# An antibody Fv against a bacterial DUF3293 protein

A phenylalanine stood at the end of a helix, between a glutamine and a loop aspartate. It marked one part of a largely helical site on the target, a bacterial DUF3293 domain-containing protein. All structures and binding effects described here came from computational prediction, not from laboratory measurement.

Target sequence: MTTSKQTCGAIISAYNPYSQQLSNEENLAAHELLRNSLLDYSYPMIESLNNDPANRWPTEKSFFVLGLNLNIVKLLGQQFDQNAIVWIGNDAIPRLILLR

Starting Fv: VH: QVQLVQSGAEVKKPGSSVKVSCKASGGSFSEAVISWVRQAPGQGLEWMGGIAPIPGTANYAQKFQGRVTITADESTSTAYMELSSLRSEDTAVYYCARSKLLPRRSPSEPYKLEVIWGQGTTVTVSS VL: QSALTQPASVSASPGQSITISCTGTSSDVGILKIVSWYQQHPGKAPKLLIFDGKPADSGVSHRFSGSKSGNTASLTISGLQAEDEADYYCSSRGSNGELVFGTGTKVTVL

Folding the sequences together gives this model.
């Protein structure tokens, strides 16, 4: 029996909940709260940016995290009122997971 | 509604280990983090580490790295903290605390954190 | 990691207001960091009062409020009452991801 361990990852943001643009101050506060929550669940994490290639939506700060299971990632996204998270499973293919 | 019940007081000799339990009653550890905080007599609060019972990843204060082990048993809703190589300065009350970020009804509401503390476990280390 | 600095004690008469400072660095108390305040009566476990400047739940009196300026967080207790006599601790997460408590402040109601 062959087993391999692969690290799954996710991209999670706390910015602009439910696609409602908030002030920079409100978004940065939510971002810091998400950092604190992630520090309790997984390590390592990397600061990342979510960019709209069409430039119709402002850049959002996010975290790239490794080692969390999908259910916890979804819980975090829901706690921060996000419409979706990005999940990167064992096949290393990013997938948008809708939360609403 | 959720209550944290810790194991009873212990008297230990220097060089031994102690393992304190923290059981959630009236609920589970789901969506929560368990922290361990100690308080020596007449002193302030000191964070030792914590665990998210799912996936079971523990995090430790650097001061205690190598001496403390934090685990959780999701099926019994019980967390454990074991401190080894005990010294007299480890005499303290040891608390567990359950933290959970509460869901919001709307983005306009402030974020709220629910924190529930166990009753504390007195550990005395003496020769 | 150093504890956050608080005054050892503060006292005032009933009805007065007091402010307890909690001083750290930009990495633990700075403008973007989340600061909590705990109340501890003698012989009891701590209780969360303030989370990120706001009362933790509806049972916390609005006489308690939190604020920050620079690397200092402050807890204000207005309309001081006898039951406010307790130890108070600030808490934040340091740059290494560890939770850090303040040194503690004993509030005495005269």

Residues are numbered sequentially along each chain. HC and LC mark the binder's heavy and light chains, and residues without a prefix belong to the target. Each mutant was built on the baseline, the best design so far, and compared with it.

Initially, CDR-H3 reached Pro17, Tyr18, Leu33 and the stretch from Gln79 to Asp81. CDR-H1 and CDR-H2 met Asp40, Tyr41 and Leu75, while the light chain lay along the helix bearing Leu28 to Asp40.

## 1. HC V33Y and LC R93H

Carrying HC V33Y and LC R93H, the binder was predicted to bind like the baseline. In CDR-H1, tyrosine packed against Asp40 as valine had. In CDR-L3, histidine kept arginine's packing on Asn36 and Leu39 but replaced its salt bridge to Asp40 with a hydrogen bond. Neither substitution was retained.

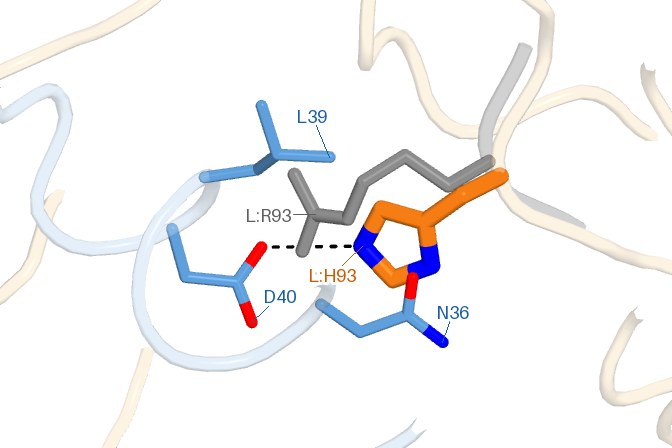
LC R93H beside Asn36, Leu39 and Asp40, with the old side chain gray, the new one orange and target residues blue. The close-ups each come from a single predicted structure, whose polar contacts are dashed; a bond that most other predictions lack is treated as absent in the text.

## 2. HC Y111F

HC Y111F was classed as preserving predicted affinity. This CDR-H3 ring rested on Leu33 and Phe80 with or without its hydroxyl, suggesting that nonpolar packing was what counted. HC Pro107 gained contact with Asp81, but the baseline stood.

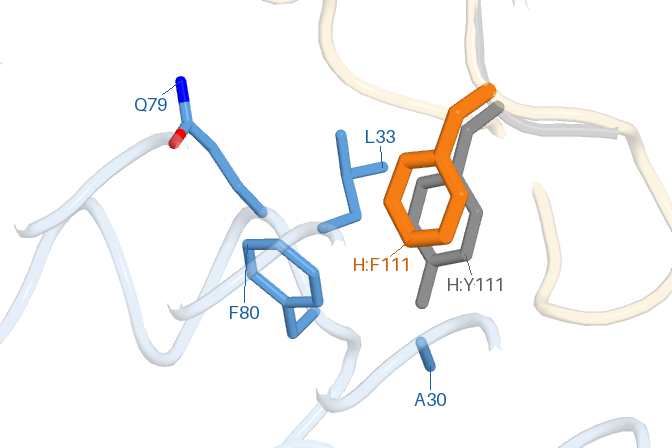
HC Y111F with Ala30, Leu33, Gln79 and Phe80.

## 3. LC I34A and LC R93F

The mutant with LC I34A and LC R93F showed far poorer predicted binding and was dropped. It could not be placed reliably on the target. Alanine shortened a CDR-L1 side chain that had grazed Ala29, Glu32, Leu33 and Asn36, and phenylalanine offered Asp40 no polar partner. Either loss might have been responsible.

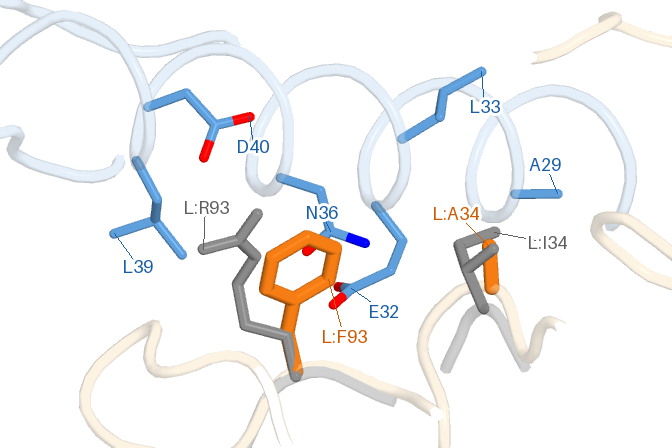
LC R93F and LC I34A laid onto the baseline pose, near Ala29, Glu32, Leu33, Asn36, Leu39 and Asp40.

## 4. HC L102Q

With HC L102Q, the modelled complex appeared as stable as the baseline. Neither leucine nor glutamine held a steady target contact at this CDR-H3 position. Elsewhere, HC Tyr111 reached Ala30 and LC Ile34 settled against Glu32 and Leu33, without evident benefit. Leucine stayed.

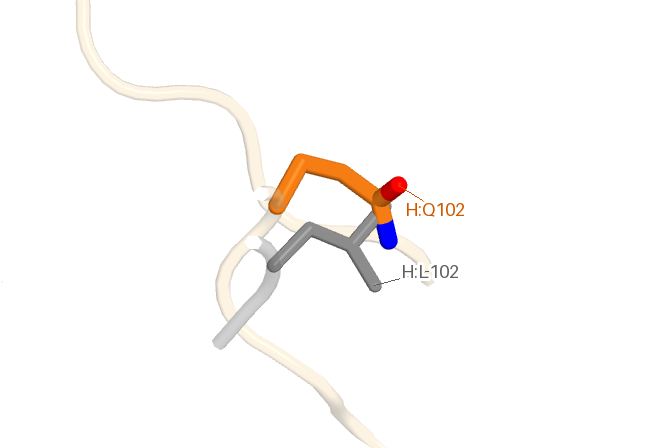
HC L102Q, with no target residue close enough to draw.

## 5. HC L101F and HC Y111L

The mutant combining HC L101F and HC Y111L looked like a far worse binder in the prediction, and had no dependable pose. HC Leu101 had packed on Leu33, Gln79 and Phe80, with its backbone hydrogen-bonded to Gln79. HC Tyr111 shared Leu33 and Phe80. Exchanging aromatic and aliphatic shapes may have spoiled this joint fit, and both substitutions were discarded.

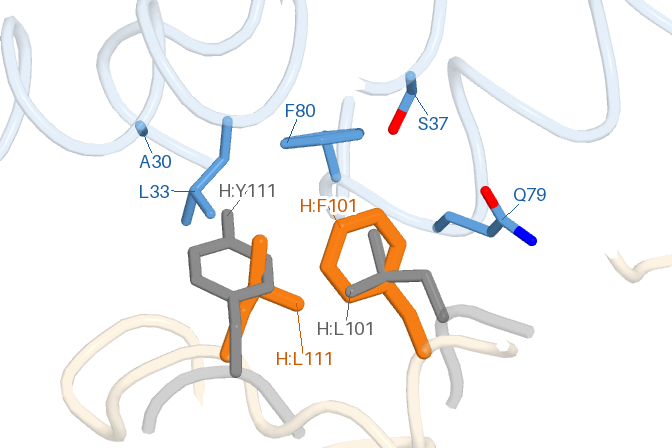
HC L101F and HC Y111L with Ala30, Leu33, Ser37, Gln79 and Phe80.

## 6. HC A52N and HC L101S

Carrying HC A52N and HC L101S, the binder was expected to bind far worse, with no trustworthy placement. Asparagine added bulk and polarity where CDR-H2 had packed on Tyr41. Serine left a small polar group where leucine had covered Leu33 and Phe80. Both were plausible causes, and neither was kept.

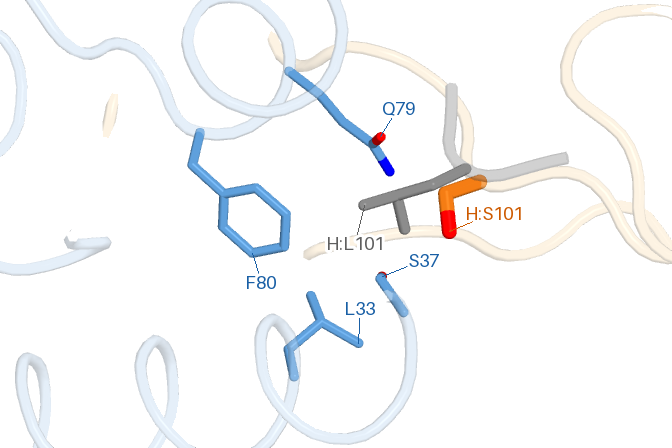
HC L101S near Leu33, Ser37, Gln79 and Phe80.

## 7. LC A56L and LC R93Y

LC A56L with LC R93Y was rated neutral for predicted affinity, leaving the baseline in place. The CDR-L2 position made no lasting contact as either residue. LC Tyr93 packed on Asn36 and Leu39 and hydrogen-bonded to Asp40, while HC Asn59 gained packing on Ser42. A ring evidently fitted here, so the phenylalanine in mutant 3 may have suffered from its missing hydroxyl or its accompanying substitution.

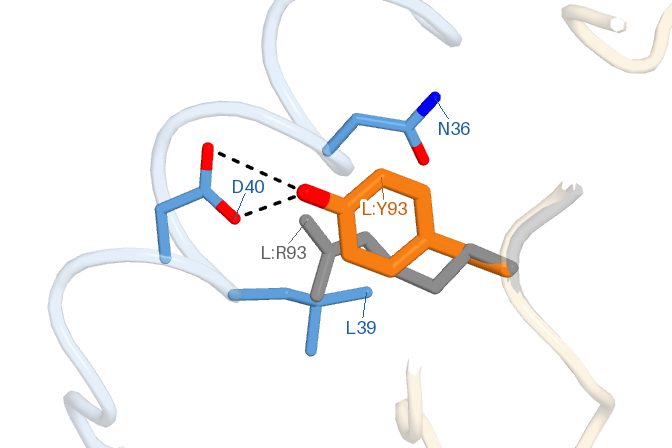
LC R93Y with Asn36, Leu39 and Asp40.

## 8. LC R93H

Alone, LC R93H showed essentially unchanged predicted binding. Histidine again packed on Asn36 and Leu39 and hydrogen-bonded to Asp40, and LC Ile34 gained contact with Leu33. A hydrogen bond thus seemed an adequate replacement for the salt bridge. Arginine remained in the baseline.

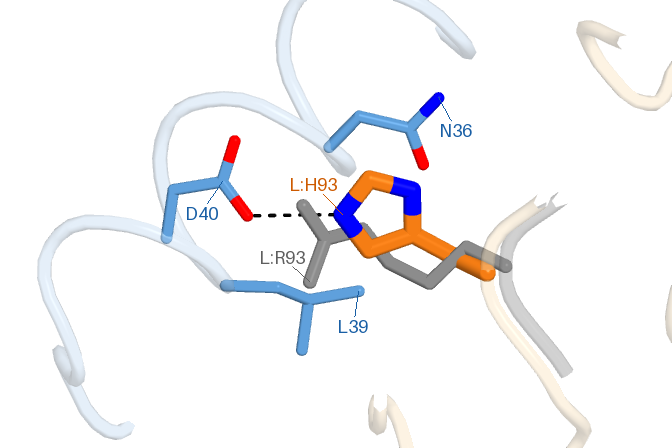
LC R93H with Asn36, Leu39 and Asp40.

## 9. HC R104D and LC R93K

With HC R104D and LC R93K, the modelled complex appeared far less stable, and the pair was rejected. Lysine reproduced arginine's light-chain contacts, including the salt bridge to Asp40. Aspartate in CDR-H3, however, lost the salt bridge to Asp81. The pose shifted, pulling HC Pro107 off Pro17 and Tyr18, and HC Glu31 off Leu75. Repulsion from Asp81 was a likely explanation, although the charge reversal was not tested alone.

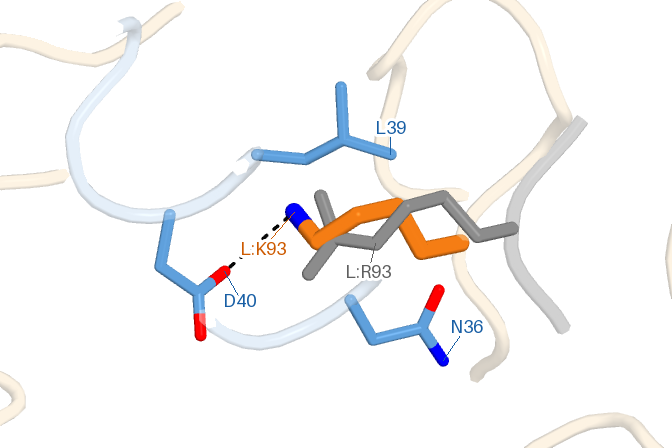
LC R93K with Asn36, Leu39 and Asp40.

## 10. HC L101A

HC L101A looked like a far worse binder by prediction and was not kept. This single substitution was enough to leave the pose uncertain, presumably because a methyl group could not fill leucine's space among Leu33, Gln79 and Phe80. Mutants 5 and 6 had also lost this leucine, hinting that its size and shape both mattered.

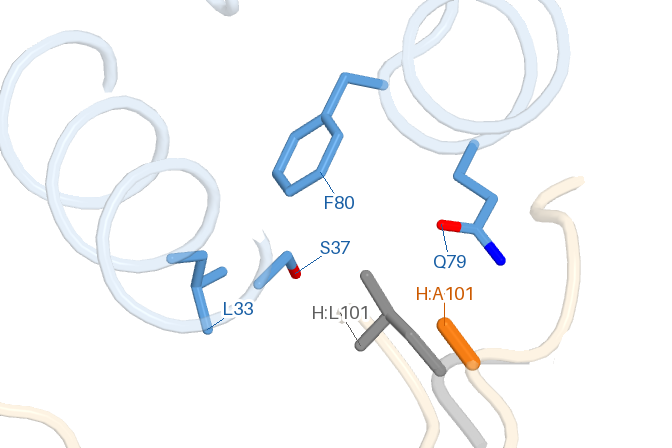
HC L101A near Leu33, Ser37, Gln79 and Phe80.

## 11. HC P55V

Carrying HC P55V, the binder was predicted to bind better, and it became the baseline. The CDR-H2 proline had only brushed Tyr41 and Ile72, whereas valine packed against Tyr41 and Tyr43. Its branched nonpolar side chain probably suited these rings, and removing proline may have relaxed the loop. HC Asn59 gained a hydrogen bond to the Asp40 backbone and LC Ile34 packed on Glu32 and Leu33, although HC Leu101 left Leu33.

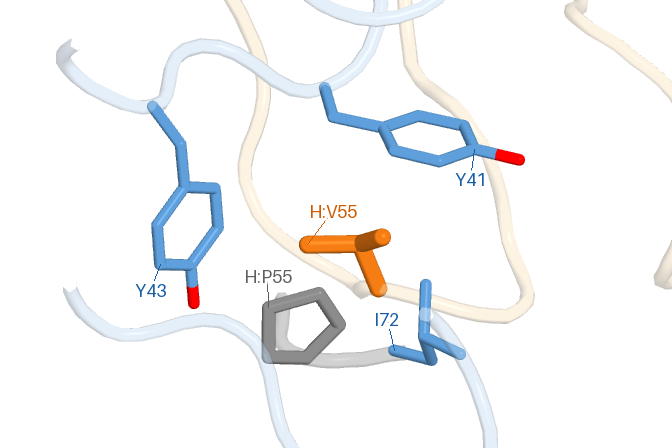
HC P55V with Tyr41, Tyr43 and Ile72.

## 12. HC P103K and LC L32P

HC P103K with LC L32P was classed as enhancing predicted affinity, and both were carried forward. The CDR-H3 proline had made no steady contact. Lysine laid its long side chain against Gln78 and Gln79 and formed a salt bridge with Asp81, while the HC Leu102 backbone gained a hydrogen bond to Gln79. In CDR-L1, proline kept leucine's contact with Leu28 and added Glu32. The gain could not be assigned to either substitution alone.

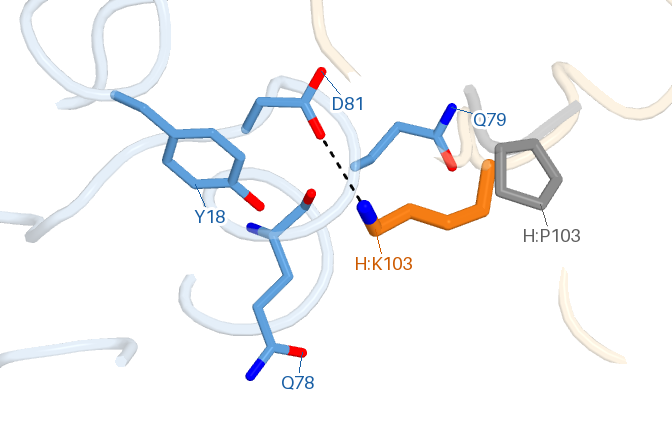
HC P103K with Tyr18, Gln78, Gln79 and Asp81.

## 13. HC Y111F and LC I34V

The mutant with HC Y111F and LC I34V showed about the same predicted binding and was not adopted. Phenylalanine preserved the ring's packing on Ala30, Leu33 and Phe80. The shorter valine kept Leu33 but lost Ala29 and Glu32, and HC Leu101 stopped packing on Gln79. Those lost contacts appeared dispensable here.

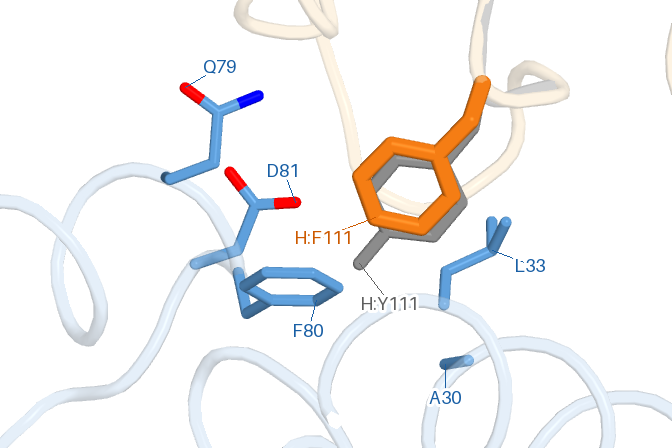
HC Y111F with Ala30, Leu33, Gln79, Phe80 and Asp81.

## 14. HC Y111F

With HC Y111F alone, the modelled complex appeared as stable as the baseline. Both rings contacted Ala30, Leu33 and Phe80, again implying that the hydroxyl contributed little. Tyrosine stayed.

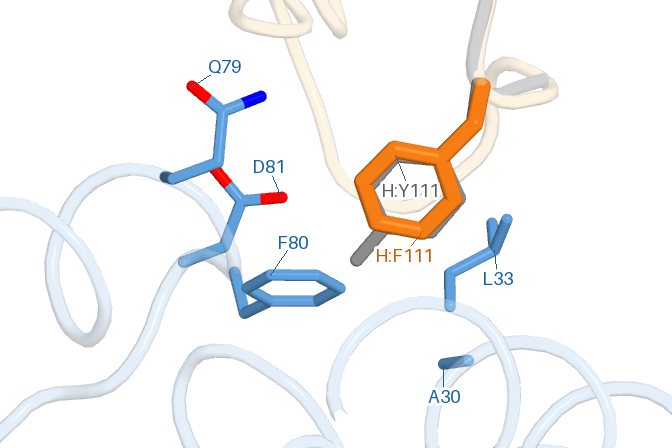
HC Y111F among Ala30, Leu33, Gln79, Phe80 and Asp81.

## 15. HC S108G and HC Y111F

The mutant pairing HC S108G with HC Y111F looked neither better nor worse in predicted binding, so the baseline held. Glycine skimmed Leu22 and Glu26 where the CDR-H3 serine had no steady partner, and phenylalanine kept tyrosine's contacts. HC Arg104 gained a hydrogen bond to the Phe80 backbone, while HC Leu101 lost packing on Gln79 and HC Lys103 on both Gln78 and Gln79. These shifts may have offset one another.

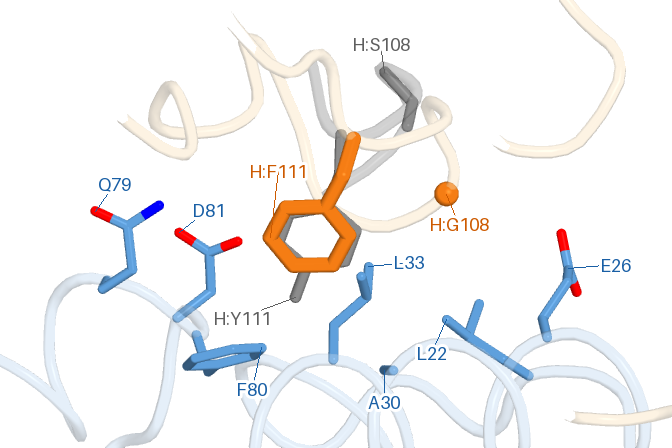
HC Y111F and HC S108G with Leu22, Glu26, Ala30, Leu33, Gln79, Phe80 and Asp81.

## 16. HC R104A and LC K33Y

Carrying HC R104A and LC K33Y, the binder was predicted to bind worse, and both were dropped. Alanine gave up arginine's salt bridge to Asp81. In CDR-L1, tyrosine packed on Arg35, removing lysine's like-charge encounter there but also its packing and salt bridge with Glu32. CDR-H3 lost its HC Leu102 hydrogen bond and some packing on Gln78 and Gln79. New backbone hydrogen bonds, from HC Thr57 and HC Ala58 to Ser42 and from LC Arg93 to Arg35, apparently could not compensate.

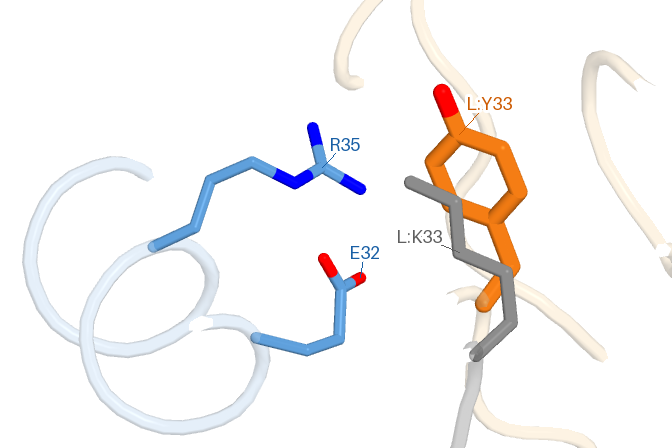
LC K33Y with Glu32 and Arg35.

## 17. HC K100S

HC K100S was rated as preserving predicted affinity and was not retained. Neither side chain engaged the target steadily from this CDR-H3 position. HC Lys103 lost its packing on Gln79, with little apparent cost.

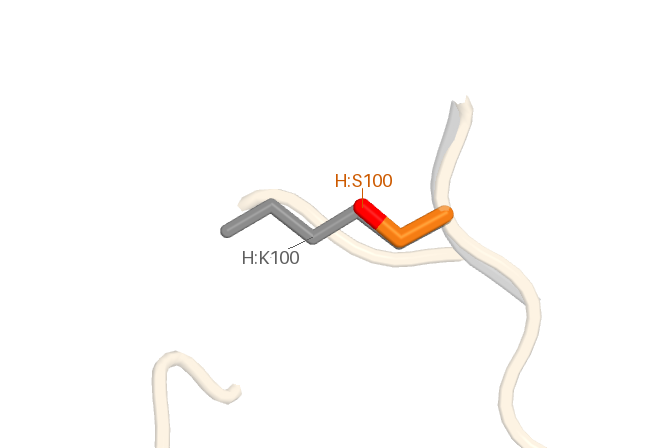
HC K100S, with no target residue close enough to draw.

## What the target wanted from a binder

The best design was mutant 12, carrying HC P55V, HC P103K and LC L32P. Its modelled interface was confident, and its predicted binding was far better than that of the starting Fv.

Final Fv: VH: QVQLVQSGAEVKKPGSSVKVSCKASGGSFSEAVISWVRQAPGQGLEWMGGIAPIVGTANYAQKFQGRVTITADESTSTAYMELSSLRSEDTAVYYCARSKLLKRRSPSEPYKLEVIWGQGTTVTVSS VL: QSALTQPASVSASPGQSITISCTGTSSDVGIPKIVSWYQQHPGKAPKLLIFDGKPADSGVSHRFSGSKSGNTASLTISGLQAEDEADYYCSSRGSNGELVFGTGTKVTVL

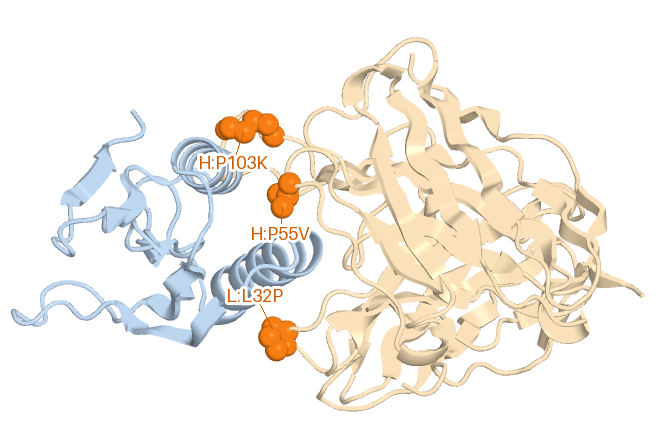
The final complex, with the target pale blue, the binder pale orange and side chains differing from the start as orange spheres.

The predictions favored a nonpolar center around Leu33 and Phe80. This meant leucine at HC 101, its backbone bonded to Gln79, and an aromatic ring at HC 111, either tyrosine or phenylalanine. Isoleucine or valine at LC 34 also covered Leu33. Valine at HC 55 suited Tyr41 and Tyr43, and proline at LC 32 lay against Leu28 and Glu32.

Around that center, the favored design met acidic residues with positive charges: HC Lys103 and HC Arg104 at Asp81, LC Lys33 at Glu32, and LC Arg93 at Asp40. Histidine or tyrosine could also serve Asp40 by hydrogen bonding.

The clearest thing to avoid was shrinking HC Leu101. On evidence from paired substitutions only, the predictions also disfavored an acidic residue facing Asp81, giving up the HC Arg104 and LC Lys33 salt bridges together, and combining a trimmed LC Ile34 with a wholly nonpolar residue opposite Asp40.